# Shaping a nanobody against a bacterial DUF5615 protein

The surface that this nanobody covers on its target, a bacterial DUF5615 domain-containing protein, is part helix and part strand. The helical part mixes leucines and other nonpolar side chains with glutamines and glutamates, while the strand offers exposed backbone for hydrogen bonding.

Target sequence: MKFLIDECLHTSLVAVAGDYGHDCFHINWLGLSGETDWDLMPRIVEEDFTFVTNNARDFRKLYAKEELHAGLVIIVPQVLPELQRQLFALTLQELIEGGEIVNEVIEVSLDGDEAILTRYSLPGD

Starting nanobody sequence: QLQLVESGGGLVQAGGSMRLSCAASRNIDFYNMGWHRQAPGKQRELVAKIFEGMIIKADSVKGRFTISRDNTKNTVYLQMNSLKVEDTAVYYCAANLPGATEYYWGQGTQVTVSS

Co-folded model of the target and the binder:
């Protein structure tokens, strides 16, 4: 798969994707820092990126309008890079077992010291 | 080769409880262990797992299901409380080594929740 990491997430997530055999890029490395979410979406869809962000609200709305997309990963907690890497590795493990993320979202959040994983279709149905 | 055998499934009324067990054929100290389920006509989904020391749960079972492991018995448990009809599925035990992409799966155990 080919991942694009949002600028609010740590660049070390690229190495985690690489350990699972995926291509991965950080927004800062593509010169896309500071792009509005609206202006970024055509690039994400056209390049078949699976996008990784902590901005659930804005990207849920944008992805709800996309007829076909290569999936969205939301890592909800604002956490230090070590935990970001662990939560991202968790989502990569789920992709092995749960199949393709086409038109789907994986969200990972924390409830105390437990992780909560939600996988759903977007657009819905 | 790691072999996993589930037990404890069956028929239960909504609101009831049930405990599933997964016996492993050898030491599981270094394995990530978990439970997945597949309802008729649906994709297999995560229920709960112990991943590198962290407990992960699907949102749908949060507060109702508890995963635990007893490494001295090479066994993983799933305690299911407040069962709903929507929990009806075949439940699979799964294991992987950290850093490995291959999973070991049990044959599954049927859980049926009636109203």
């Amino acid at each position: 798969m080919k991942f694009l990491i949002d600028e609010c997430l740590h660049t070390s997530l690229v190495a985690v994707a690489g350990d699972y055999g995926h291509d991965c890029f950080h927004i800062n490395w593509l010169g896309l820092s500071g792009e509005t979410d609206w202006d970024l979406m055509p690039r994400i869809v056209e390049e078949d990126f699976t996008f990784v962000t902590n901005n659930a609200r804005d990207f849920r709305k944008l992805y709800a309008k996309e007829e076909l997309h290569a999936g969205l990963v939301i890592i909800v907690p604002q956490v230090l890079p070590e935990l970001q890497r662990q939560l991202f590795a968790l989502t990569l493990q789920e992709l092995i077992e749960g199949g393709e993320i086409v038109n789907e979202v994986i969200e990972v959040s924390l409830d105390g010291d437990e992780a909560i994983l939600t996988r759903y279709s977007l657009p819905g149905d | 080769q790691l072999q996993l055998v589930e037990s404890g499934g069956g028929l239960v009324q909504a609101g009831g409880s049930m405990r599933l067990s997964c016996a492993a054929s050898r030491n599981i100290d270094f394995y990530n262990m978990g439970w997945h389920r597949q309802a008729p006509g649906k994709q297999r989904e995560l229920v709960a797992k112990i991943f590198e020391g962290m407990i992960i749960k699907a949102d749908s079972v949060k507060g109702r299901f508890t995963i635990s492991r007893d490494n001295t018995k090479n066994t993983v448990y799933l305690q299911m409380n407040s069962l709903k009809v929507e929990d009806t599925a075949v439940y699979y035990c799964a294991a992987n080594l950290p850093g490995a992409t291959e999973y070991y799966w049990g044959q599954g155990t049927q859980v049926t929740v009636s109203s």

Residues are numbered sequentially along each chain, without an antibody scheme. Every structure here, and every verdict on whether an edit helps, hurts or preserves binding, is computed rather than measured.

In the starting design, the binder's CDR2 runs alongside the target strand, with I55 and K57 making backbone hydrogen bonds to it. Binder F51, M54 and I56 lie against the helix, and K49 forms a salt bridge with target E94. CDR3 meets target Q93, I96 and E97. Each mutant is compared with the current lead, which at first is this starting design.

## I55->M

Replacing I55 in CDR2 with methionine leaves the nanobody about as likely to bind, by the model. Either side chain rests on target E114, and the hydrogen bond to target A115 persists, as it needs only backbone atoms. I55 stays.

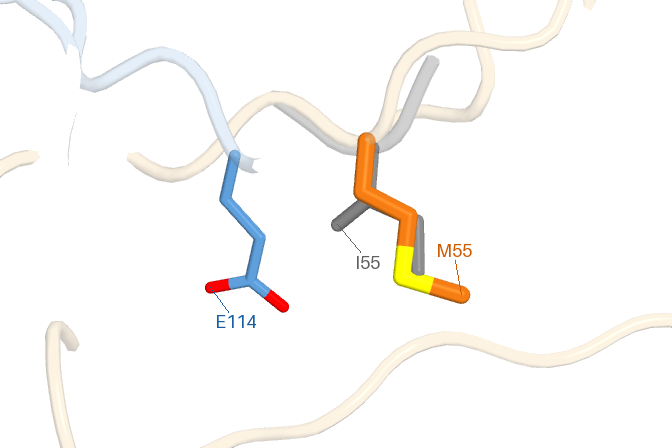
I55->M beside target E114, with the old side chain gray, the new one orange and target residues blue. These views use one predicted model apiece and draw its polar contacts as dashes; a bond that most other predictions lack is treated as absent in the text.

## M54->S

With M54->S, the model finds binding far less likely. Methionine bridges the two parts of the site, touching target Q86 and L87 on the helix and A115 on the strand. The mutant cannot be placed reliably, so its contacts are unknown, but a short, polar serine probably leaves that space unfilled. M54 is retained.

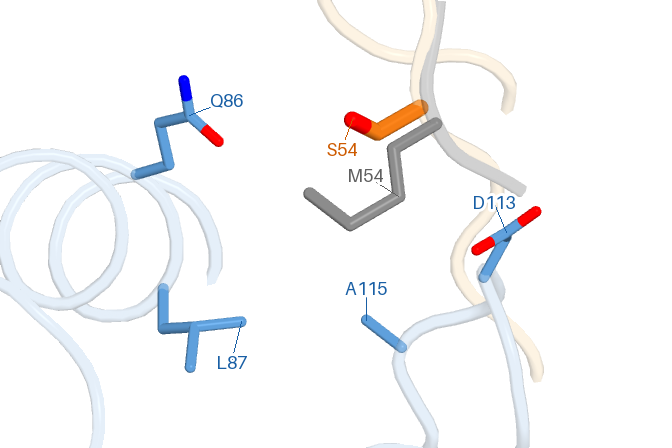
M54->S with target Q86, L87, D113 and A115.

## I56->L

The I56->L mutant is predicted to be about as likely to bind as the current lead. Isoleucine touches target L90 and A115, and leucine also reaches E94 and L117. Meanwhile, binder L46 loses its own contact with L117, so the gain and loss may cancel. The edit is not kept.

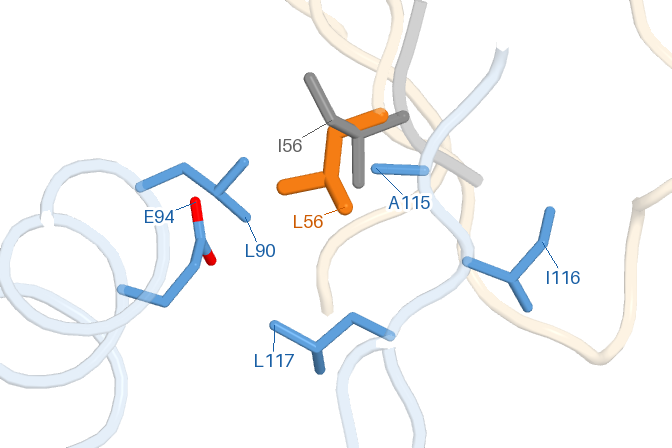
I56->L among target L90, E94, A115, I116 and L117.

## I56->H

Histidine at the same position makes the design far less likely to bind, according to the model. No trustworthy arrangement of the complex emerges. Isoleucine's partners, target L90 and A115, are both nonpolar, which suggests that a rigid, polar ring is a poor fit between them. The current lead is unchanged.

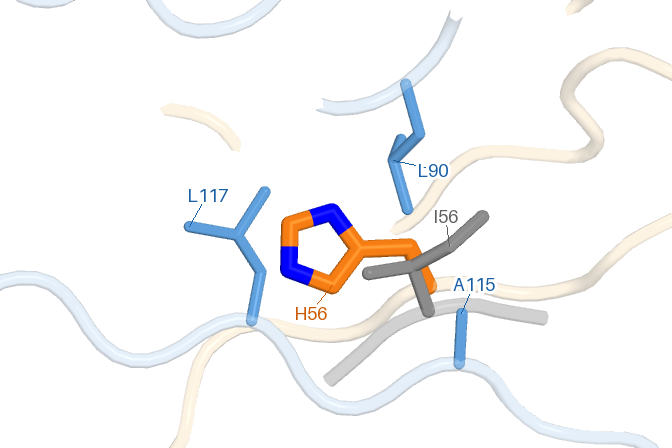
I56->H with target L90, A115 and L117.

## A100->L

In CDR3, A100->L makes little difference to the modelled likelihood of binding. Alanine hydrogen-bonds to target Q93 through its backbone, whereas leucine only grazes that residue. The larger side chain finds no real partner, and the lost bond appears dispensable. A100 stays.

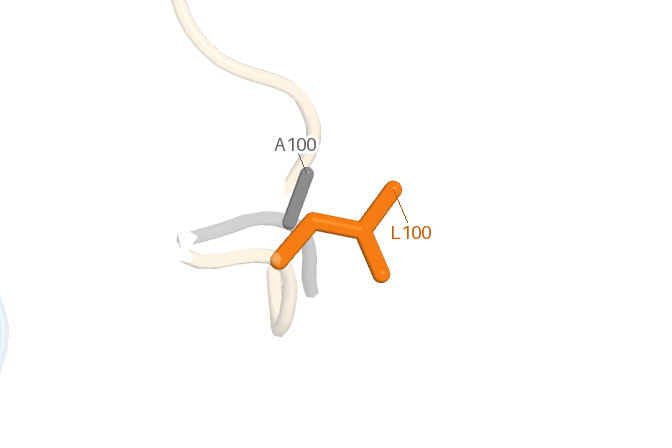
A100->L, with no target residue near enough to draw.

## Y103->L

The CDR3 edit Y103->L gives a mutant that is more likely to bind, by the model. Tyrosine lies against target Q93 and E97 and hydrogen-bonds to Q93. Leucine gives up Q93, keeps E97 and picks up I96. A nonpolar contact with I96 may be worth more than the hydrogen bond, whose partners can also be satisfied by water. This mutant becomes the current lead.

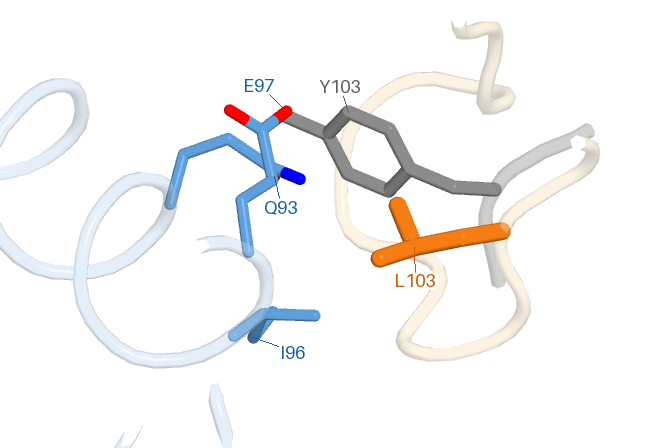
Y103->L against target Q93, I96 and E97.

## I55->D

After I55->D, the computed chance of binding is about the same. Aspartate keeps isoleucine's contact with target E114 and the backbone bond to A115, but brings two negative charges together. Elsewhere, binder K62 gains a salt bridge with target D111, and binder E52 a backbone hydrogen bond to target Q86. These may offset any repulsion. The edit is set aside.

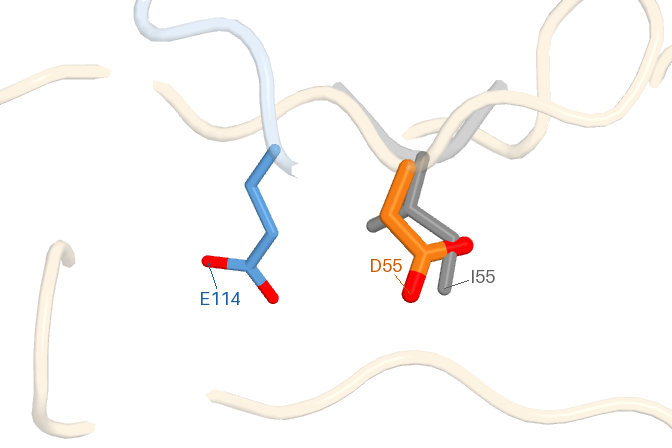
I55->D next to target E114.

## G99->K

The model rates the G99->K mutant as more likely to bind. Glycine at this CDR3 position has no lasting contact with the target. Lysine reaches target D19 and Y20, on a separate helical segment, and forms a salt bridge with D19. Its long hydrocarbon stem suits an aromatic neighbour and its charged tip an acidic one, so the benefit probably comes from extending the interface. K99 joins L103 in the current lead.

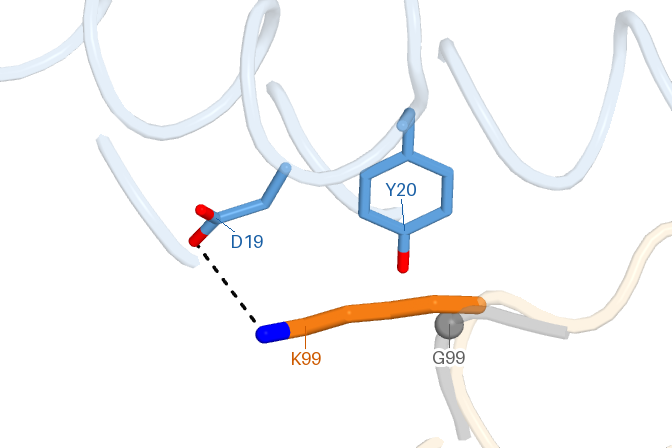
G99->K with target D19 and Y20.

## A100->M

With A100->M, the nanobody is less likely to bind in the model. In the current lead, alanine only brushes target I96, and methionine does no more. The contacts do not explain the decline, and alanine is kept.

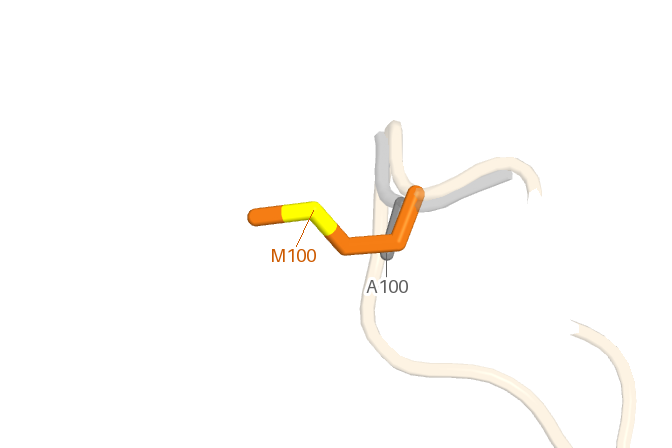
A100->M, with no target residue within drawing distance.

## I56->V

Trimming I56 to valine makes binding more likely, by the model. Both residues touch target L90 and A115, so the contacts alone give no reason. Valine retains isoleucine's branched, nonpolar character with one carbon fewer, and may sit more comfortably between helix and strand. The current lead now carries V56, K99 and L103.

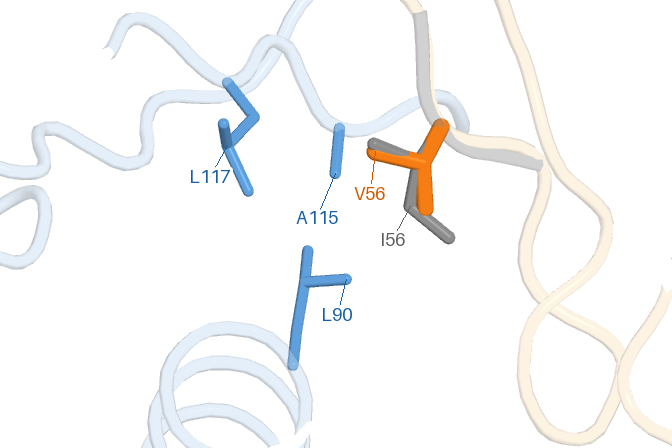
I56->V with target L90, A115 and L117.

## K57->Y

The CDR2 edit K57->Y leaves the predicted likelihood of binding essentially level. Tyrosine loses lysine's salt bridge with target E114 but still leans on that residue, and the backbone bonds to target A115 and L117 remain. Binder K62 gains a salt bridge with target D111 and binder K49 a contact with target L90, which may compensate. K57 stays.

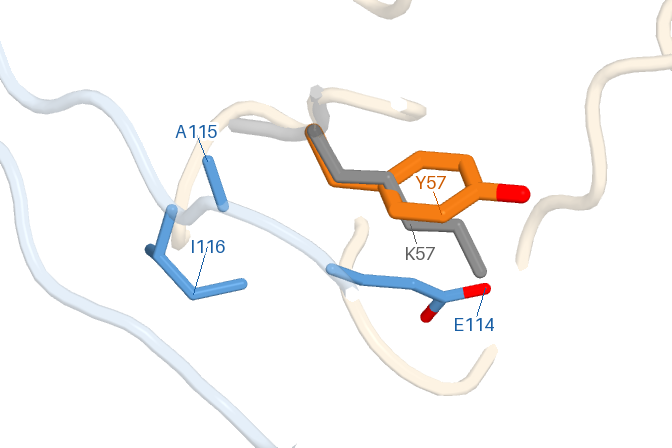
K57->Y alongside target E114, A115 and I116.

## I55->T

The I55->T mutant is neither more nor less likely to bind, as far as the model can tell. Threonine preserves both the contact with target E114 and the backbone bond to A115. With methionine and aspartate also tolerated, this position seems to contribute mainly through its backbone. I55 remains in the current lead.

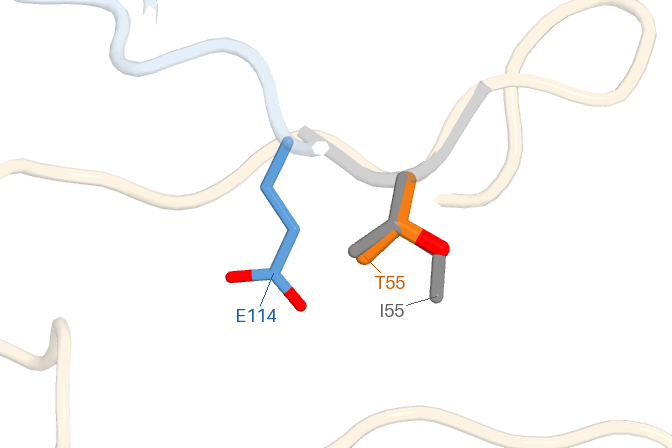
I55->T beside target E114.

## K99->W

Putting tryptophan in place of K99 makes the design less likely to bind, by the model. Lysine's contacts with target D19 and Y20 vanish, salt bridge included, and the bulky ring finds no stable partner. Binder H36 also loses touch with target E97. A new backbone hydrogen bond from binder E52 to target Q86 apparently cannot make up for these losses, and the edit is dropped.

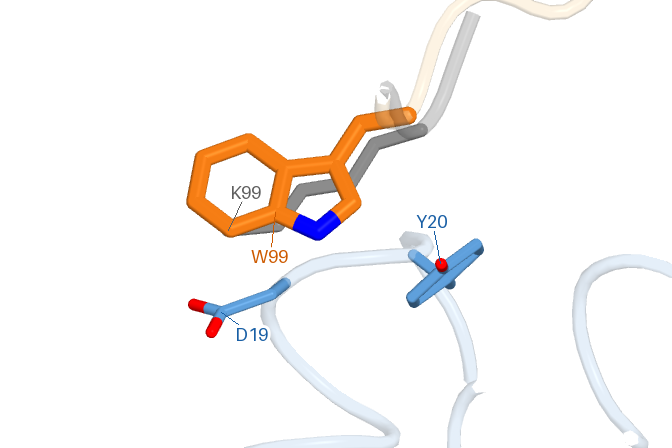
K99->W with target D19 and Y20.

## N96->D

For N96->D in CDR3, the prediction is that binding becomes less likely. Asparagine hydrogen-bonds to target Q93. Aspartate, though nearly the same shape, merely touches Q93 and places a negative charge near target E97. The lost bond and the repulsion are plausible causes, even though binder E52 gains a backbone bond to target Q86. N96 is kept.

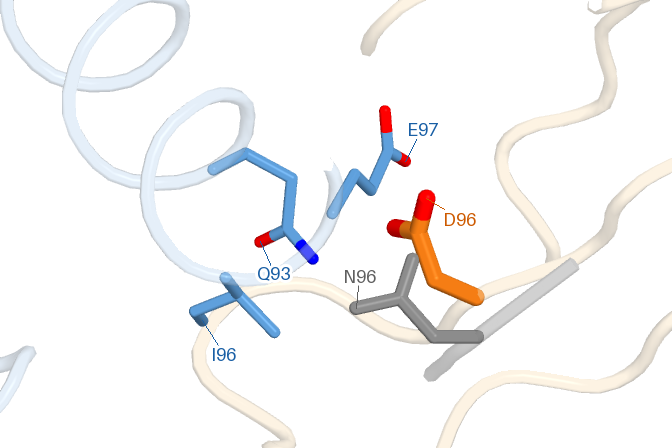
N96->D with target Q93, I96 and E97.

## K57->L

By the model, the K57->L mutant is about as likely to bind as the current lead. Leucine loses the contact and the salt bridge with target E114, while the backbone bonds to target A115 and L117 hold. No new contact appears elsewhere, which suggests that backbone pairing matters more here than charge. The edit is not carried forward.

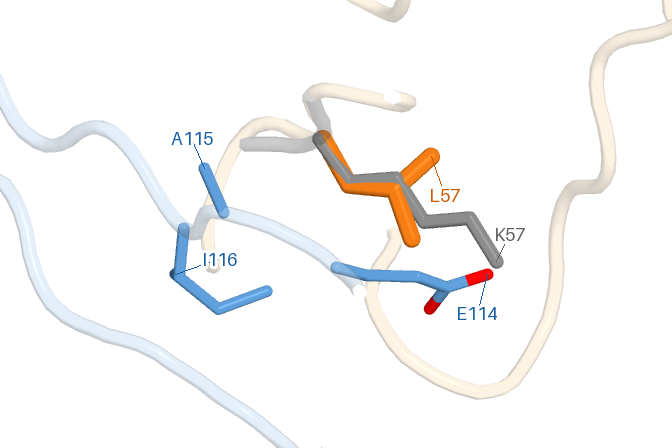
K57->L alongside target E114, A115 and I116.

## N96->F

Exchanging N96 for phenylalanine has no clear effect on the modelled chance of binding. The ring trades asparagine's hydrogen bond for packing against target Y20, Q93 and I96. Binder N32 gains a hydrogen bond to Q93, and binder K49 and F51 add contacts with target L90 and Q86, respectively. However, binder K99 loses its hold on target D19 and Y20. The two positions may compete for room near Y20, cancelling the gains. N96 stays.

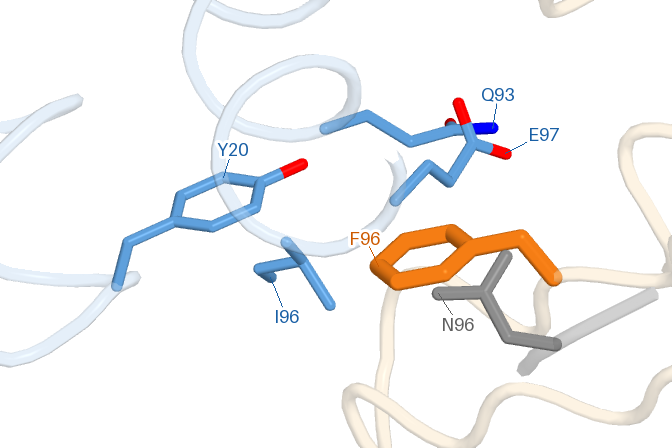
N96->F among target Y20, Q93, I96 and E97.

## A58->S

With A58->S in CDR2, binding is predicted to be about as likely as before. Both small side chains only skim target I116 and L117, and the added hydroxyl finds no hydrogen-bond partner on the target. The current lead keeps alanine.

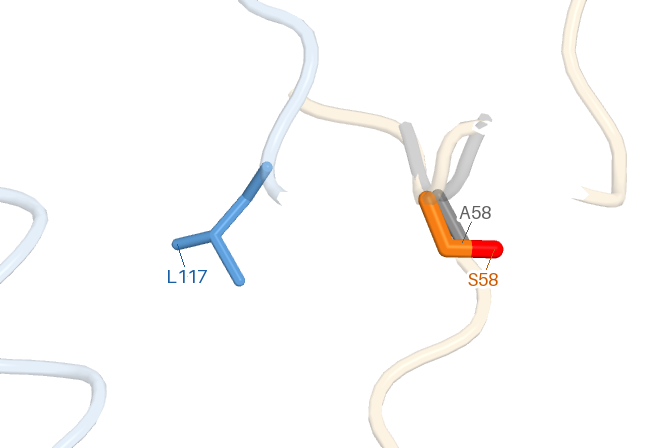
A58->S near target L117.

## K99->Y

The model considers the K99->Y mutant roughly as likely to bind as the current lead. Tyrosine cannot form lysine's salt bridge, yet it still lies against target D19 and Y20. Packing by the ring may stand in for the charge pair. K99 is retained.

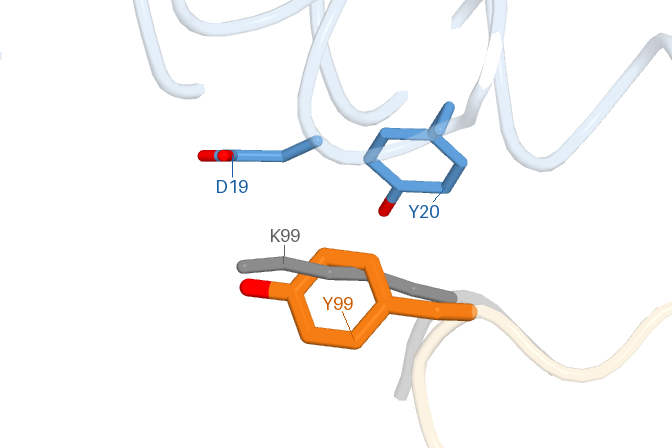
K99->Y with target D19 and Y20.

## K99->F

Phenylalanine in place of K99 leaves the computed likelihood of binding much the same. It covers target D19 and Y20 without the salt bridge, while binder E52 gains a backbone bond to target Q86. Lysine, tyrosine and phenylalanine all reach this patch, and glycine and tryptophan do not, so occupying it appears to count for more than charge. The edit is not adopted.

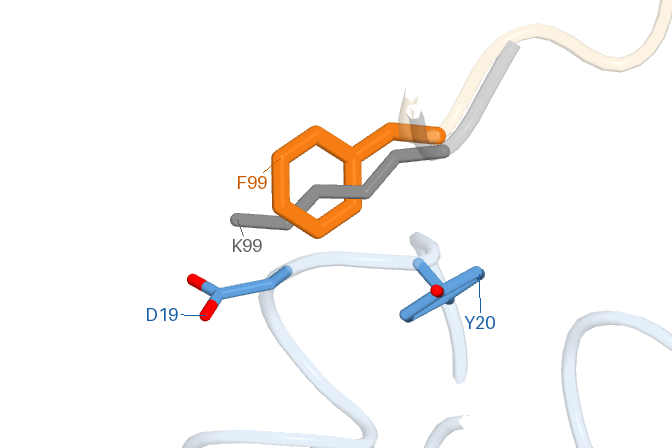
K99->F with target D19 and Y20.

## I56->V + G99->K + Y103->L

The best design of the series carries I56->V + G99->K + Y103->L. By the model, it is far more likely to bind than the starting design, and its interface is predicted with confidence.

Final nanobody sequence: QLQLVESGGGLVQAGGSMRLSCAASRNIDFYNMGWHRQAPGKQRELVAKIFEGMIVKADSVKGRFTISRDNTKNTVYLQMNSLKVEDTAVYYCAANLPKATELYWGQGTQVTVSS

Some unedited binder residues also have different contacts in this complex. K49 forms its salt bridge with target E97 instead of E94, and framework residue H36 hydrogen-bonds to E97.

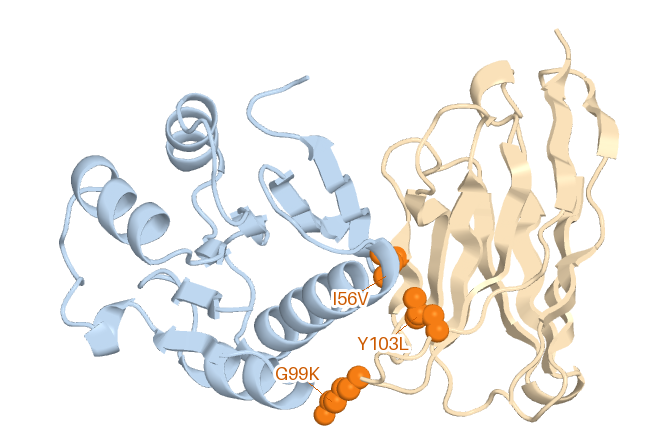
The whole final complex, with the target pale blue, the binder pale orange and the side chains from I56->V + G99->K + Y103->L as orange spheres.

## What this target wants from a binder

The predictions favor a CDR2 whose backbone pairs with the target strand at A115 and L117. Binder positions 55 and 57 supply these bonds and accept varied side chains, with no need for a salt bridge to target E114.

The neighbouring positions, which touch both helix and strand, are more demanding. Binder position 54 does well with a long, nonpolar methionine, although only serine is compared with it. Position 56 favors an aliphatic side chain against target L90 and A115, with valine the best of those tried. Binder F51 also covers the helix, but no mutant tests it.

In CDR3, the predictions favor leucine at 103 against target I96 and E97, and lysine, tyrosine or phenylalanine at 99 to reach target D19 and Y20. Binder position 96 suits an uncharged residue, either asparagine bonding to target Q93 or phenylalanine packing against it.

The choices to avoid in the binder are above all serine at 54 and histidine at 56, followed by a negative charge at 96 and tryptophan at 99. Extra bulk at 100 brings no predicted benefit, and with methionine it carries a cost.